Researcher: The target is a YtkA-like domain-containing protein from Hyphomicrobiales: MSRLPPTASLAVLALLTAAPALAADRATVAVSCVPAGSSLVFDCTFRLTNARTGAPLDGAELTVGADMPSMPLAHNVRPVAAKPTGAPGEYTARLELEMTGDWALRIKVGGPLRDQLVEVLSFTEDAAGPPARKAGRPRPGDRR

The starting nanobody, numbered sequentially along its chain, is: EVQLVESGGGLVQAGGSLRLSCVASGITFDGFAMAWYRQPPGNERDWVATIDGDKTYYADSVKGRFTVSRDNAKNTLYLQMNSLEPEDTATYYCWDYGQKIWGQGTLVTVSS

The two are predicted to dock like this:
Amino acid sequence: MSRLPPTASLAVLALLTAAPALAADRATVAVSCVPAGSSLVFDCTFRLTNARTGAPLDGAELTVGADMPSMPLAHNVRPVAAKPTGAPGEYTARLELEMTGDWALRIKVGGPLRDQLVEVLSFTEDAAGPPARKAGRPRPGDRR
Amino acid sequence: EVQLVESGGGLVQAGGSLRLSCVASGITFDGFAMAWYRQPPGNERDWVATIDGDKTYYADSVKGRFTVSRDNAKNTLYLQMNSLEPEDTATYYCWDYGQKIWGQGTLVTVSS
């Protein structure tokens, strides 16, 4: 003799909607670019990790475009697909830029995790690094 | 907390050699790219060399004279500088692309 299937126990419904905010995991990217032998041509390496766990993001589909924040119409850098290097979470792409200055790299991440990331780098003819001089804001003390 | 500390700078005669070290604390190197930059007096910070995994890359002005290397077990980045020239005079900084942090710098002065 069994008993009750008190299934109507409303509890069923409440559990259905307890989706935690799956704001989905986000990606984090670190970017290093080195000159590729021609002026303003760079081989860039991308290290992609899960922002929550720190784990490498393997098997991602990366597409990298670039534009200048100061001149958005200078978006004549065609997006390129990055390729895995064999190291965990690591990808490489060749970027061909048209001028020196700050460039926003637009990194579209597809595959197991989806995201869009922007990394601004300062490019000279033979190097890329953080945009130190474009940090641009006066220090608090400098405004006196 | 997380810091990079450069050392090994100093005064050296042209043609001489120095080895710079950059020791990380609060982090463990994972093989991602790190670089040396230098800032000559009165000038902007210029790229010198990058190591990414086992691959190394150099600015044309130092190629053949400088060697970047890394010991991940010691959390230490190195720059071996040979055949130094007065134009190599600068404050040398290490940069960690993964953590996006700079070291404090070490001064190298090359006198003729």

Modeller: Every structure and effect on binding here is computed rather than measured.

Researcher: What does Phe32Lys do, in the binder's CDR1?

Modeller: Predicted binding is greatly reduced. Phe32 rests against the target's Ala30 and Arg47, whereas the lysine design has no reliable placement. Losing the ring and bringing a positive charge near Arg47 could both contribute.

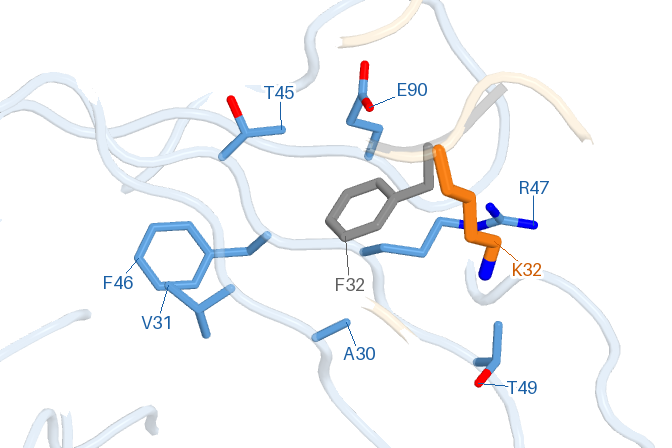
Phe32Lys overlaid on the earlier pose near Ala30 and Arg47, with the old side chain gray, the new one orange and target residues blue. Each close-up shows one of several predicted models, with close polar atoms joined by dashes; the text goes by what most predictions agree on, which may be fewer bonds.

Researcher: What about a neutral side chain there, Phe32Gln?

Modeller: Predicted binding is again sharply reduced, and the pose is uncertain. Glutamine has no charge, so repulsion cannot be the whole story. The ring's fit against the target's Ala30 and Arg47 probably matters.

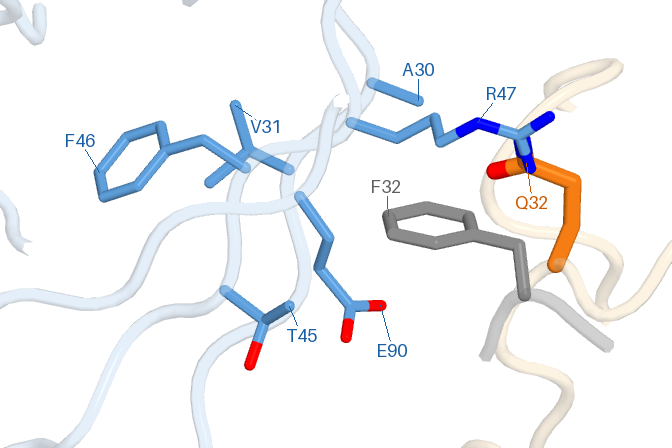
Phe32Gln overlaid on the earlier pose near the target's Ala30 and Arg47.

Researcher: And Gly98Tyr, in CDR3?

Modeller: That leaves predicted binding essentially unchanged. Glycine only grazes the target's Ala30, while tyrosine lies against Ala30 and Arg47, and the binder's Phe32 also reaches the target's Val31. The extra contact brings no clear benefit, so the starting design remains the running best.

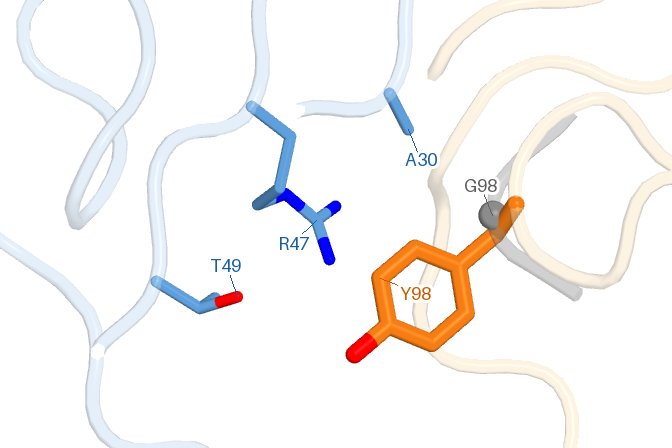
Gly98Tyr beside the target's Ala30, Arg47 and Thr49.

Researcher: How does Tyr97Leu fare, one position earlier?

Modeller: Its predicted binding is much reduced. Tyr97 sits against the target's Ser32 and hydrogen-bonds to the backbone of its Ala128. Leucine has neither a flat ring nor a hydroxyl, and no dependable pose emerges to show which loss matters.

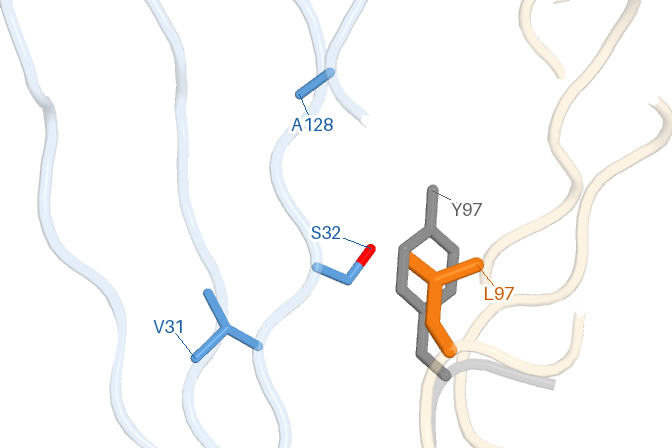
Tyr97Leu with the target's Val31, Ser32 and Ala128.

Researcher: What happens with a negative charge in CDR1, Phe32Asp?

Modeller: Predicted binding is heavily reduced, with no trustworthy pose. Aspartate could in principle pair with the target's Arg47, but the binder's Asp30 already does. A short carboxylate is probably a poor replacement for a ring covering Ala30 and Arg47.

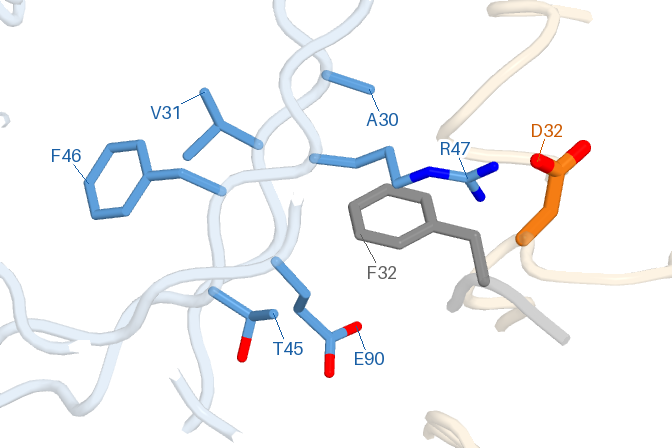
Phe32Asp overlaid on the earlier pose near the target's Ala30, Arg47 and Glu90.

Researcher: And a hydrophobic substitution, Phe32Ile?

Modeller: Here too, predicted binding is greatly reduced and the placement is unresolved. Hydrophobicity alone seems insufficient. Branched isoleucine lacks the broad aromatic face that phenylalanine can offer the target's Ala30 and Arg47.

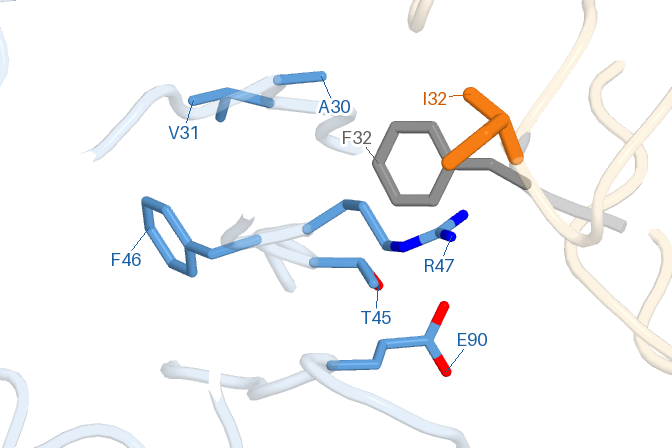
Phe32Ile overlaid on the earlier pose near the target's Ala30, Thr45 and Arg47.

Researcher: What does Trp95Asn do, at the start of CDR3?

Modeller: It sharply reduces predicted binding. Trp95 leans on Pro130 in a target loop, and the asparagine design cannot be placed with confidence. Aromatic faces pair well with proline rings, and a small polar amide probably cannot supply that contact.

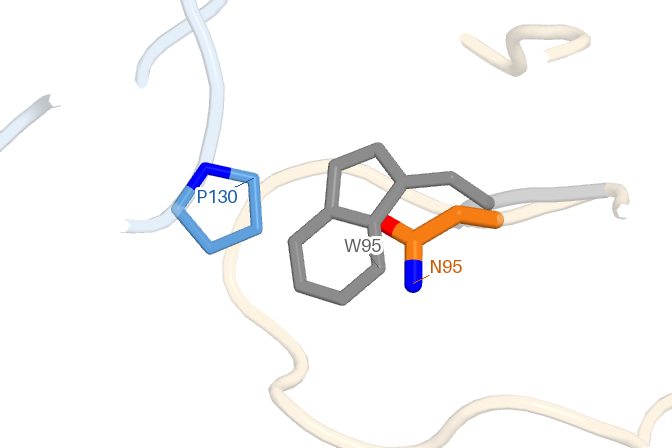
Trp95Asn overlaid on the earlier pose beside the target's Pro130.

Researcher: How about Tyr97Lys?

Modeller: Predicted binding is strongly reduced. No reliable pose replaces the one in which tyrosine meets the target's Ser32 and Ala128. Neither is an acidic partner for lysine, and a flexible chain may fill the space less well than a ring.

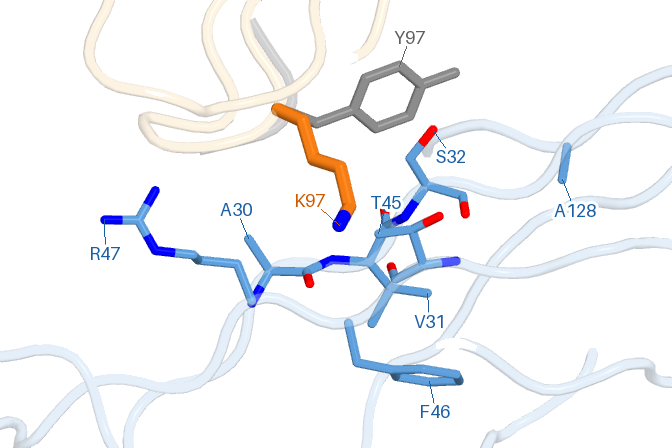
Tyr97Lys overlaid on the earlier pose near the target's Ser32 and Ala128.

Researcher: And Trp95Tyr?

Modeller: Predicted binding is improved, making this the running best. Tyrosine rests on the target's Pro130 just as tryptophan does. Set beside asparagine, that suggests an aromatic face matters here, though the contacts do not explain why the smaller ring is preferred.

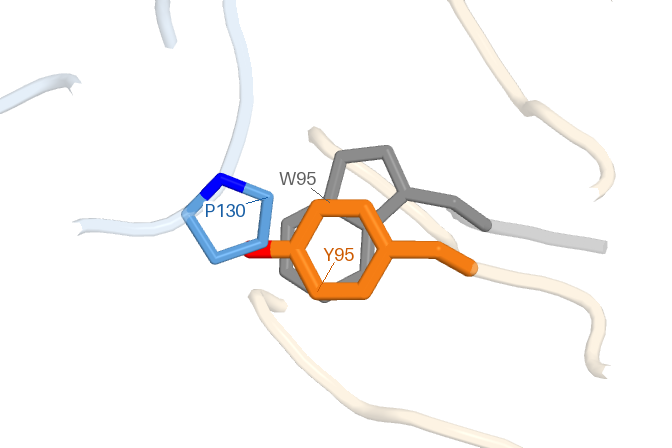
Trp95Tyr beside the target's Pro130.

Researcher: With Tyr95 carried forward, what does Tyr97Arg do?

Modeller: Predicted binding is much reduced. In the running best, Tyr97 still touches the target's Ser32, although its hydrogen bond to Ala128 is absent. The arginine design has no settled pose, suggesting that a flat but charged group cannot stand in for the ring.

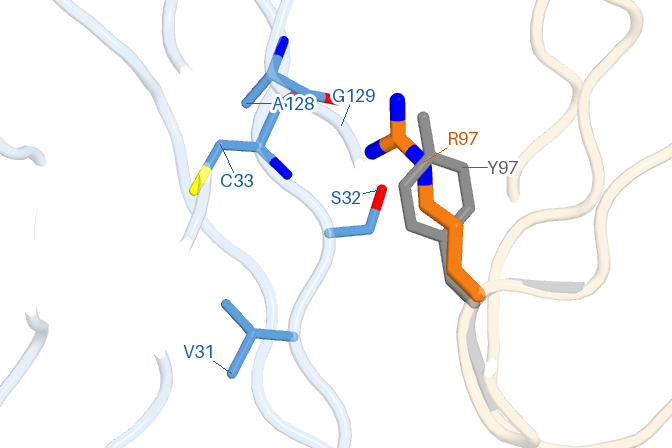
Tyr97Arg overlaid on the earlier pose near the target's Ser32, Ala128 and Gly129.

Researcher: What about Tyr57Ile, in CDR2?

Modeller: Predicted binding is reduced, though less drastically. Both side chains contact the target's Val34, so no lost partner accounts for the difference. Tyrosine may simply cover that hydrophobic spot more fully, and it stays.

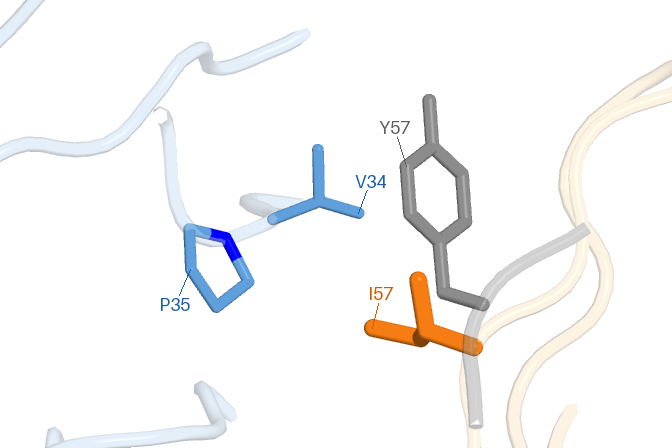
Tyr57Ile with the target's Val34 and Pro35.

Researcher: How does Phe32Lys behave now that Tyr95 is present?

Modeller: Once more, predicted binding is greatly reduced. Phe32 here contacts the target's Thr45 as well as Ala30 and Arg47, and lysine again leaves the pose in doubt. The preference for the ring holds in both backgrounds.

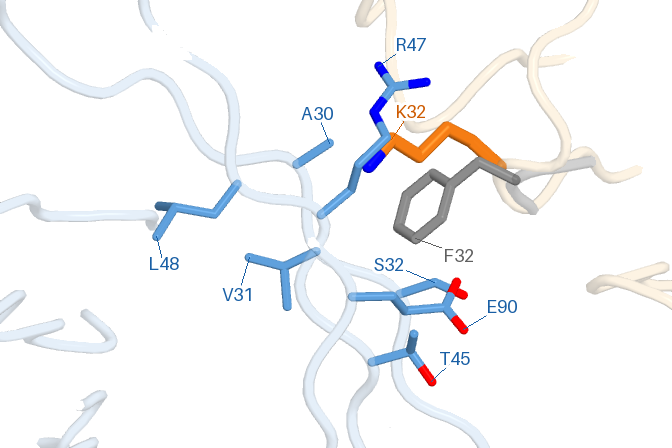
Phe32Lys in the Tyr95 design, overlaid on the earlier pose near the target's Ala30, Thr45 and Arg47.

Researcher: And Tyr97Phe?

Modeller: This improves predicted binding and becomes the running best. Phenylalanine keeps the contact with the target's Ser32 and lacks only the hydroxyl. With the Ala128 hydrogen bond already gone, shedding an unpaired polar group may help. Alongside leucine, lysine and arginine, this points to the ring as the important feature.

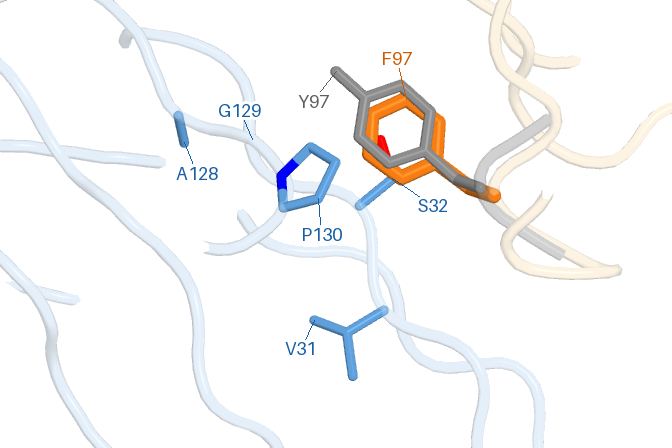
Tyr97Phe with the target's Ser32, Ala128 and Gly129.

Researcher: On top of Tyr95 and Phe97, what does Gly98Leu do?

Modeller: Predicted binding is greatly improved, giving a new running best. Glycine only brushes the target's Ala30 and Arg47, while leucine packs against Arg47, plausibly along the nonpolar part of its side chain.

Other contacts rearrange too. The binder's Phe32 gains the target's Ser32, its Tyr57 gains Pro35, and its Trp47 trades Pro35 for Asp126. The binder's Thr50 leaves Val34, and its Tyr37 loses a hydrogen bond to the Ala128 backbone. Tyrosine at position 98 also reaches Arg47, without benefit in the starting design, so that contact alone does not explain the gain. Leucine's shape, the rearrangement or the different background may contribute.

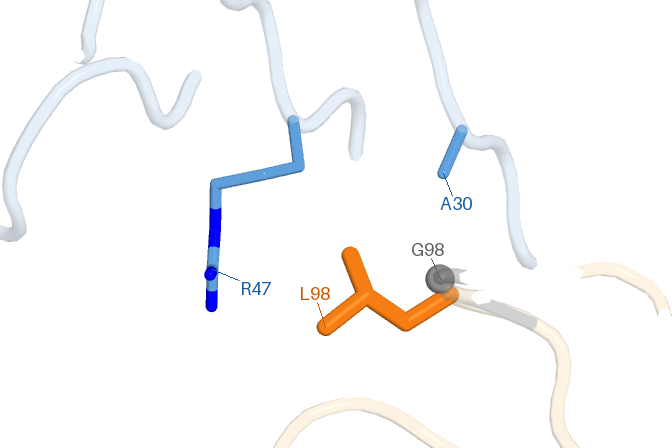
Gly98Leu beside the target's Ala30 and Arg47.

Researcher: With Leu98 kept, what about Asp30Lys in CDR1?

Modeller: That substitution reduces predicted binding. Asp30 forms a salt bridge with the target's Arg47, whereas residue 30 as lysine keeps only a backbone hydrogen bond with it. The pose shifts: the binder's Tyr37, Trp47 and Thr50 recover their earlier contacts, while its Trp47, Tyr57 and Phe97 lose the target's Asp126, Pro35 and Gly129, respectively. Turning an attractive charge pair into like charges is the probable cause, and Asp30 stays.

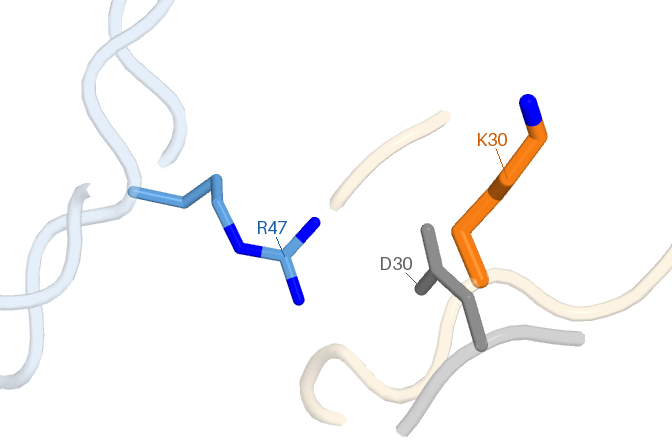
Asp30Lys beside the target's Arg47, with the old binder overlaid on the new pose.

Researcher: Which design is best overall?

Modeller: The one carrying Trp95Tyr/Tyr97Phe/Gly98Leu. Its predicted binding is greatly improved over the start, and its interface is modelled with confidence. Its sequence is: EVQLVESGGGLVQAGGSLRLSCVASGITFDGFAMAWYRQPPGNERDWVATIDGDKTYYADSVKGRFTVSRDNAKNTLYLQMNSLEPEDTATYYCYDFLQKIWGQGTLVTVSS

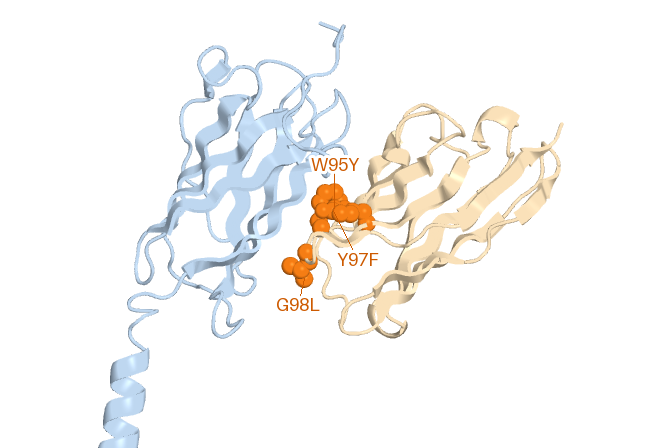
The whole final complex, with the target pale blue, the binder pale orange and side chains that differ from the start as orange spheres.

Researcher: What does this target want from a binder?

Modeller: The predictions favor aromatic rings laid across its strands and the nearby loop. On the binder, that means phenylalanine at 32 over the target's Ala30, Val31, Ser32, Thr45 and Arg47, phenylalanine at 97 against Ser32 and Gly129, tyrosine at 95 on Pro130, and tyrosine at 57 on Val34 and Pro35. Around the target's Arg47, they favor leucine at 98 for packing and aspartate at 30 for a salt bridge.

The binder's Lys100 also pairs with the target's Glu119, and its framework Trp47 and Trp102 rest on the loop from Asp126 to Pro130, though no substitution tests these three.

The predictions argue against a positive charge at 30 and against replacing the rings at 32, 57, 95 or 97 with non-aromatic side chains, including hydrophobic ones at 32, 57 and 97. Nor do they reward size alone: at both 95 and 97, the slightly smaller aromatic side chain is favored.